The target was bacterial thioredoxin: MVEVITEQNFDKVVMGADLPVLVDFYATWCGPCKQMAPVIEELSEDLEGKALFGKVNVDENINLAQRYKIMQVPTFLFVKDGKVMSRETGGISKEELAEELGVWL

The starting nanobody, numbered sequentially along its chain, was: DVQLVESGGGLVQPGGSLRLSCAASESVRITGPIAWYRQGPGEQRELVAVISYAGFMSYADSVKGRFTISRDNAKNMVYLLMSNLRPEDTAVYYCNRLNAEPWGQGTQVTVSS

All structures and outcomes described here were computed, and none was measured at the bench.

The first design put methionine in place of the nanobody's Phe56, threonine in place of Met57, isoleucine in place of Ser58 and tyrosine in place of Leu98. Phe56 had lain against the target's Trp29, Val58, Ala65, Ile70 and Met71, and Met57 had made backbone hydrogen bonds to target Met71 and Val73. Ser58 had touched target Cys30, and Leu98 target Trp29. Predicted binding was greatly reduced. No reliable pose emerged, and the loss could not be assigned to any one change.

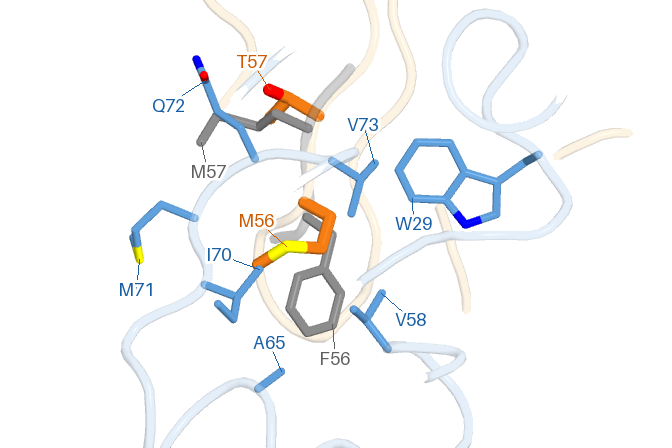
Methionine in place of Phe56 and threonine in place of Met57 near target Trp29, Met71 and Val73, with old side chains gray, new ones orange and target residues blue. These views use one predicted model apiece and draw its polar contacts as dashes; a bond that most other predictions lack is treated as absent in the text.

Returning to the starting sequence, the second design had only tyrosine in place of Phe56, the ring between target Trp29 and Met71. It was predicted to bind far more weakly, with no dependable placement on the target. The added hydroxyl may have been too bulky or too polar for this greasy patch.

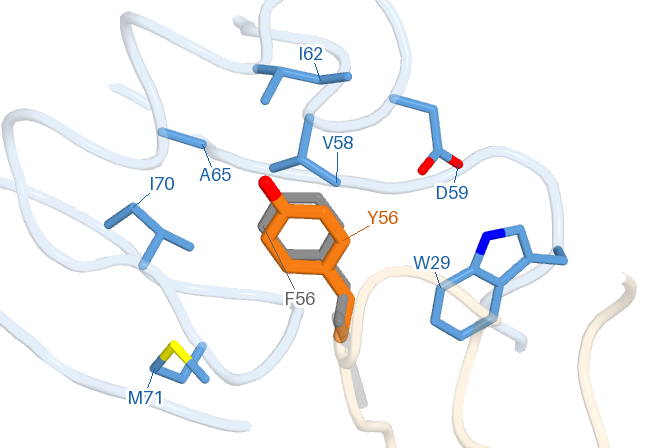
Tyrosine in place of Phe56, among target Trp29, Val58, Ala65, Ile70 and Met71.

Next came glycine in place of Phe56, at the same hydrophobic patch. This was expected to be a much weaker binder, and its pose was uncertain. Removing the side chain probably left the patch unfilled and made the surrounding CDR2 backbone more flexible.

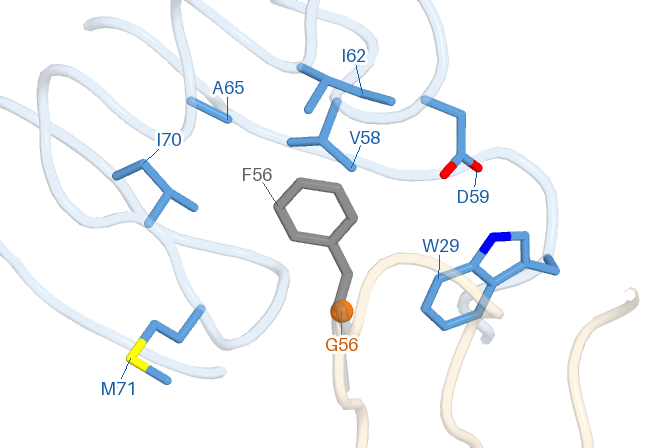
Glycine in place of Phe56, with target Trp29, Val58, Ala65 and Met71.

The fourth design had asparagine in place of Val50, which had rested on target Trp29, and glycine in place of Ser58, which had met target Cys30. Predicted binding fell sharply, and no convincing complex formed. A polar amide beside the indole or a looser backbone could each have been responsible.

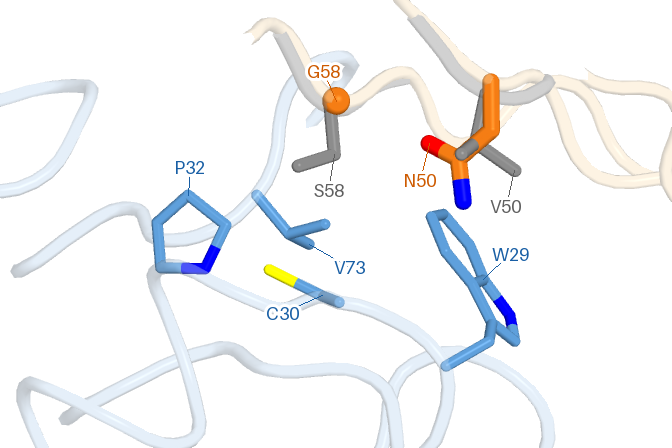
Asparagine in place of Val50 and glycine in place of Ser58, near target Trp29 and Cys30.

The fifth put glycine in place of Val50, beside target Trp29, and tyrosine in place of Ala54, which had only grazed target Ile62. Predicted binding was essentially unchanged, so the starting design remained the incumbent. Gly50 scarcely reached Trp29, but Tyr54 settled against Ile62, while the binder's Met57 gained contact with target Gln72 and its Ser58 with Trp29. These gains may have offset the lost valine.

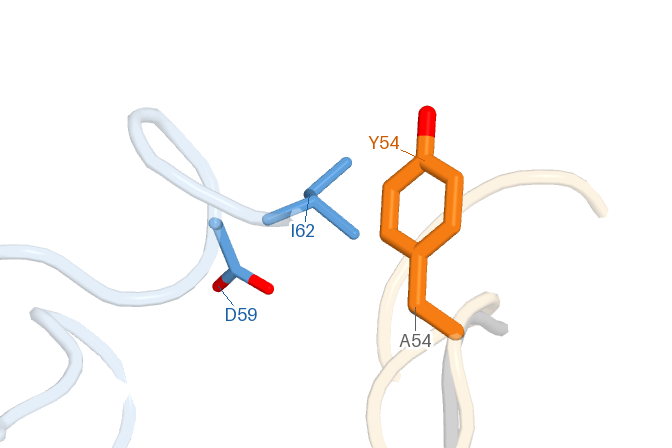
Tyrosine in place of Ala54, beside target Asp59 and Ile62.

Tyrosine in place of Pro33 was then combined with glutamine in place of Leu98. Both old residues had leaned on target Trp29. The design was predicted to bind much more weakly and could not be placed with confidence. Crowding by the tyrosine was one possible cause, though the glutamine could not be excluded.

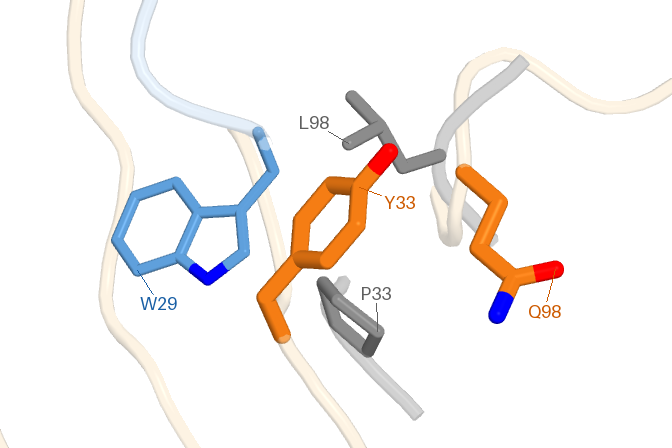
Tyrosine in place of Pro33 and glutamine in place of Leu98, around target Trp29.

The seventh design had lysine in place of Leu98, a neighbor of target Trp29, and aspartate in place of Asn99, which had made no lasting target contact. Predicted binding improved, and this became the incumbent, with both changes carried forward. Lys98 still lay against Trp29, and Asp99 stayed clear of the target. Lysine can offer an indole both its methylenes and a cation–π interaction, but the contacts did not reveal which change helped.

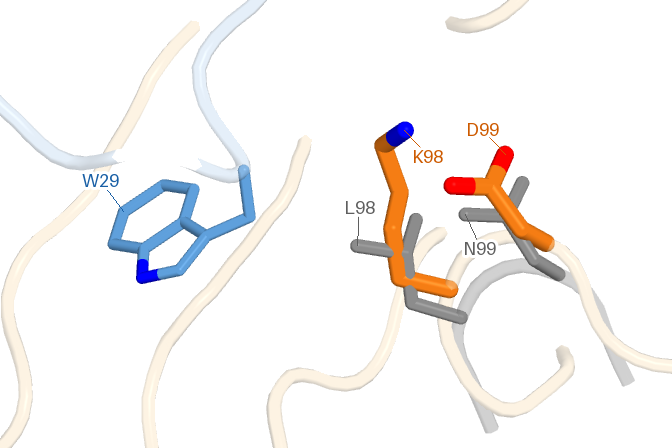
Lysine in place of Leu98 and aspartate in place of Asn99, with target Trp29.

On that background came leucine in place of Pro33, the CDR1 residue touching target Trp29. This design was predicted to bind more tightly and took over as the incumbent. Leu33 kept the contact, and the framework's Lys64 gained a hydrogen bond to the backbone of target Gly91. A longer, more adaptable aliphatic side chain probably fitted the indole better and may have shifted how the nanobody sat.

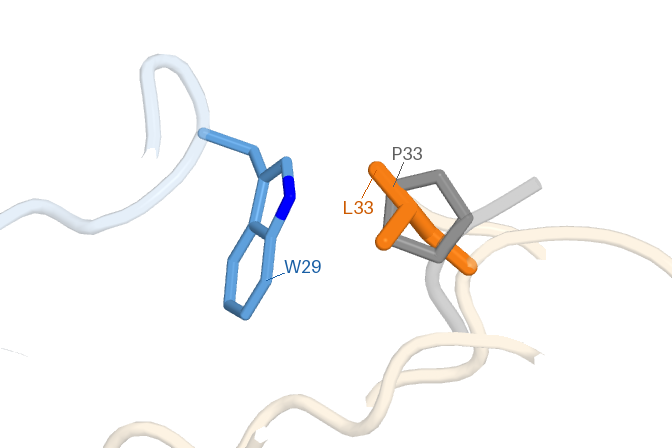
Leucine in place of Pro33, beside target Trp29.

The ninth design put glycine in place of Leu33, again at the contact with target Trp29. Predicted binding was greatly reduced, and the pose became unreliable. This suggested that the tryptophan needed a side chain here to rest against.

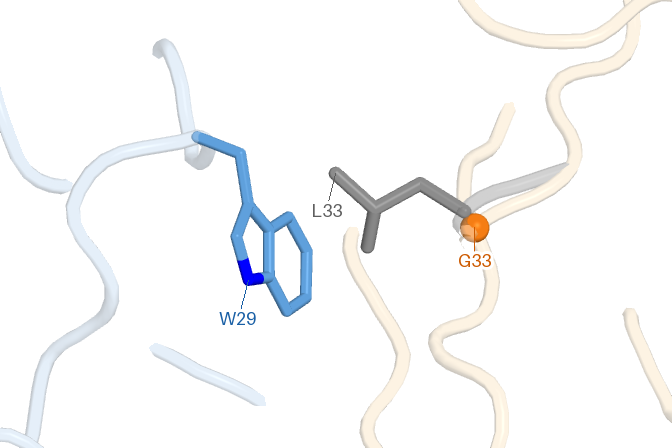
Glycine in place of Leu33, beside target Trp29.

The tenth had leucine in place of Phe56, whose ring had touched target Trp29, Val58, Ala65, Ile70 and Met71. It was expected to be a weaker binder than the incumbent. Leu56 kept Trp29, Val58 and Met71 but traded Ala65 and Ile70 for target Gln72 and Val73, and the binder's Ser58 picked up Trp29. Leucine seemed hydrophobic enough to preserve a pose, yet too short to fill the patch as the ring had.

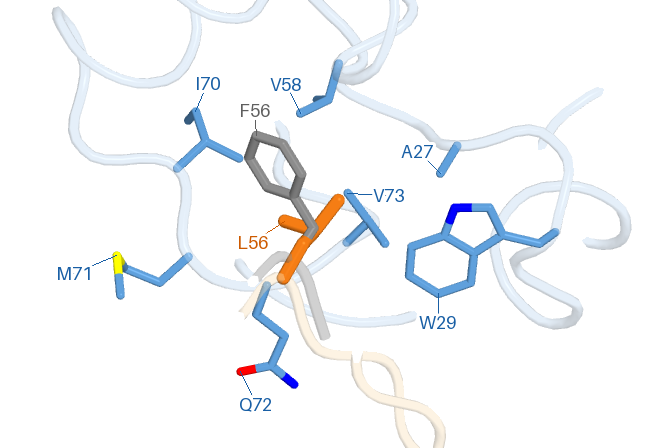
Leucine in place of Phe56, among target Trp29, Val58, Met71, Gln72 and Val73.

Leucine in place of Phe56 was then tried alongside lysine in place of Ser52, asparagine in place of Gly55 and phenylalanine in place of Tyr59. Phe56 had occupied the hydrophobic patch, Ser52 had touched target Trp29, Gly55 had brushed target Met71, and Tyr59 had lain on target Gln72. The design was predicted to bind far more weakly, without a trustworthy pose. The leucine presumably contributed, and a long lysine may have crowded the tryptophan.

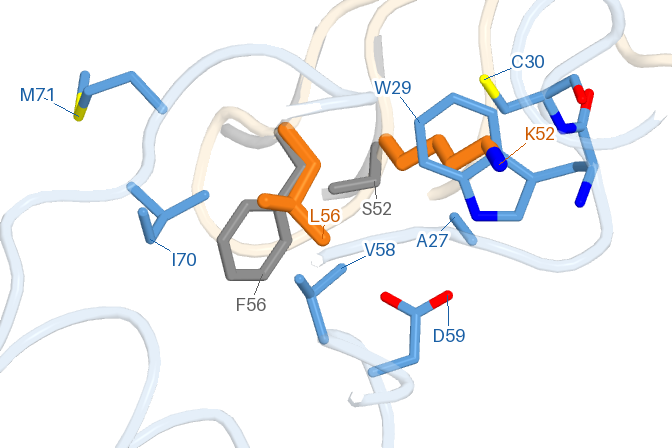
Leucine in place of Phe56 and lysine in place of Ser52, near target Trp29, Val58 and Met71.

The twelfth design had arginine in place of Leu33, isoleucine in place of Val50, tyrosine in place of Phe56 and lysine in place of Ser58. Ser58 had contacted target Cys30, and the others had all bordered target Trp29. Predicted binding dropped steeply, leaving no clear interface to inspect. The tyrosine had already been costly alone, so little could be inferred about its companions.

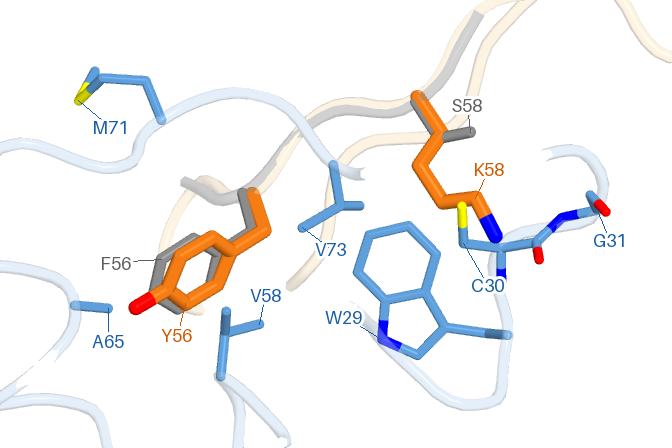
Tyrosine in place of Phe56 and lysine in place of Ser58, near target Trp29, Cys30 and Met71.

Glutamine in place of Leu33 and methionine in place of Phe56 followed, both at positions flanking target Trp29. This was expected to be a far weaker binder, and no firm pose was found. A polar amide and a flexible thioether probably made a poorer enclosure for the indole, although their effects were not separated.

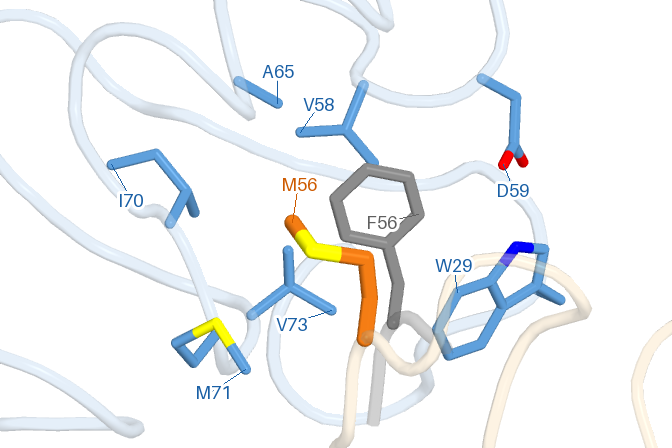
Methionine in place of Phe56, among target Trp29, Val58, Ala65 and Met71.

The fourteenth design put tyrosine in place of Leu33, aspartate in place of Val50, arginine in place of Ser52 and serine in place of Tyr59. Tyr59 had met target Gln72, while the rest had lined target Trp29. Predicted binding was much reduced, and the arrangement of the complex was uncertain. Burying charged groups and extra bulk around the tryptophan was a plausible cause.

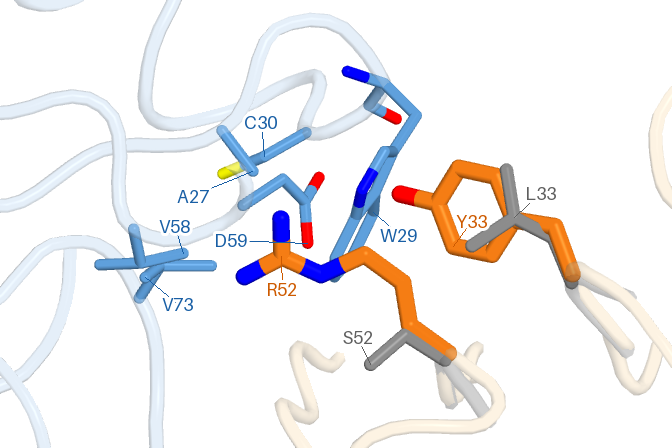
Arginine in place of Ser52 and tyrosine in place of Leu33, near target Trp29 and Asp59.

Another design had leucine in place of both Gly55, which had skimmed target Met71, and Tyr59, which had rested on target Gln72. Predicted binding was about the same, and the incumbent stayed. Leu55 hardly engaged Met71, Leu59 only brushed target Pro32 and Gln72, and the binder's Met57 gained contact with Gln72. Both positions appeared to lie on a tolerant rim.

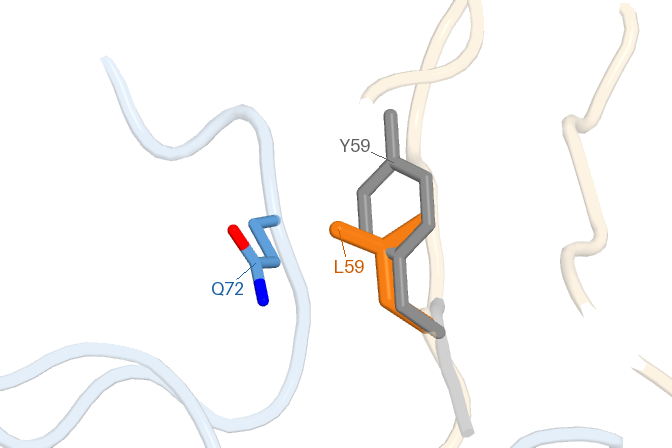
Leucine in place of Tyr59, beside target Gln72.

The sixteenth design had proline in place of the binder's Arg29, glutamate in place of Tyr53, phenylalanine in place of Tyr59 and glycine in place of Ala100. Only Tyr59 had steadily touched the target, at Gln72. The design was predicted to bind more tightly and became the incumbent. Phe59 kept that contact, the other new residues made no lasting ones, and the binder's Ser58 gained target Trp29. The contacts did not explain the improvement, since Ser58 had reached Trp29 in designs that fared no better. Altered loop shape or charge may have mattered.

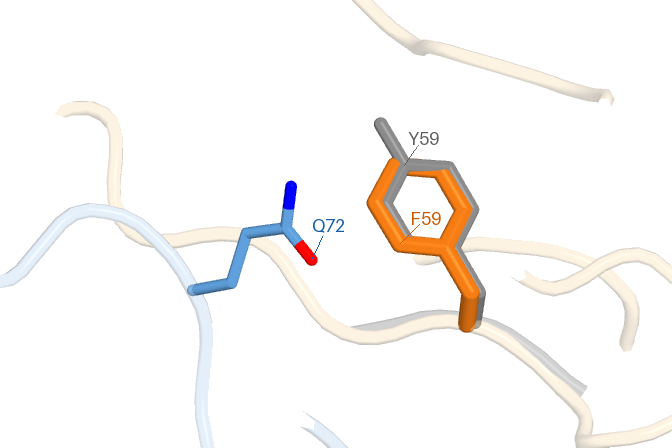
Phenylalanine in place of Tyr59, beside target Gln72.

That design was the best overall: DVQLVESGGGLVQPGGSLRLSCAASESVPITGLIAWYRQGPGEQRELVAVISEAGFMSFADSVKGRFTISRDNAKNMVYLLMSNLRPEDTAVYYCNRKDGEPWGQGTQVTVSS

It carried Pro29, Leu33, Glu53, Phe59, Lys98, Asp99 and Gly100, had a confidently modelled interface, and was predicted to bind far more tightly than the starting nanobody.

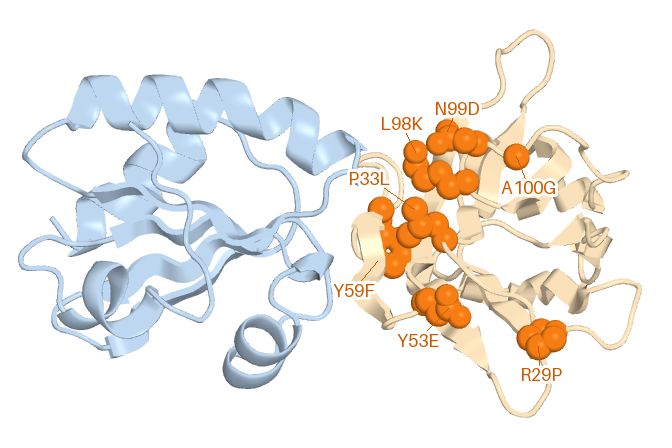
The whole final complex, with thioredoxin pale blue, the nanobody pale orange and side chains that differ from the start as orange spheres.

The predictions favored a binder that enclosed the target's Trp29 with aliphatic Leu33 and Val50, small Ser52 and Ser58, and the long chain of Lys98. They most clearly favored phenylalanine at binder position 56, spanning target Trp29, Val58 and Ala65, where tyrosine, glycine and leucine each reduced predicted binding. The best design also paired its Met57 backbone with target Met71 and Val73, reached target Gly91 with Lys64, and laid a hydrophobic side chain on target Gln72 from the more forgiving position 59. The predictions argued against replacing Phe56 or stripping position 33 to glycine. More tentatively, since those changes came in groups, they disfavored polar, charged or aromatic residues at binder position 33, polar ones at 50, and long cationic ones at 52 or 58.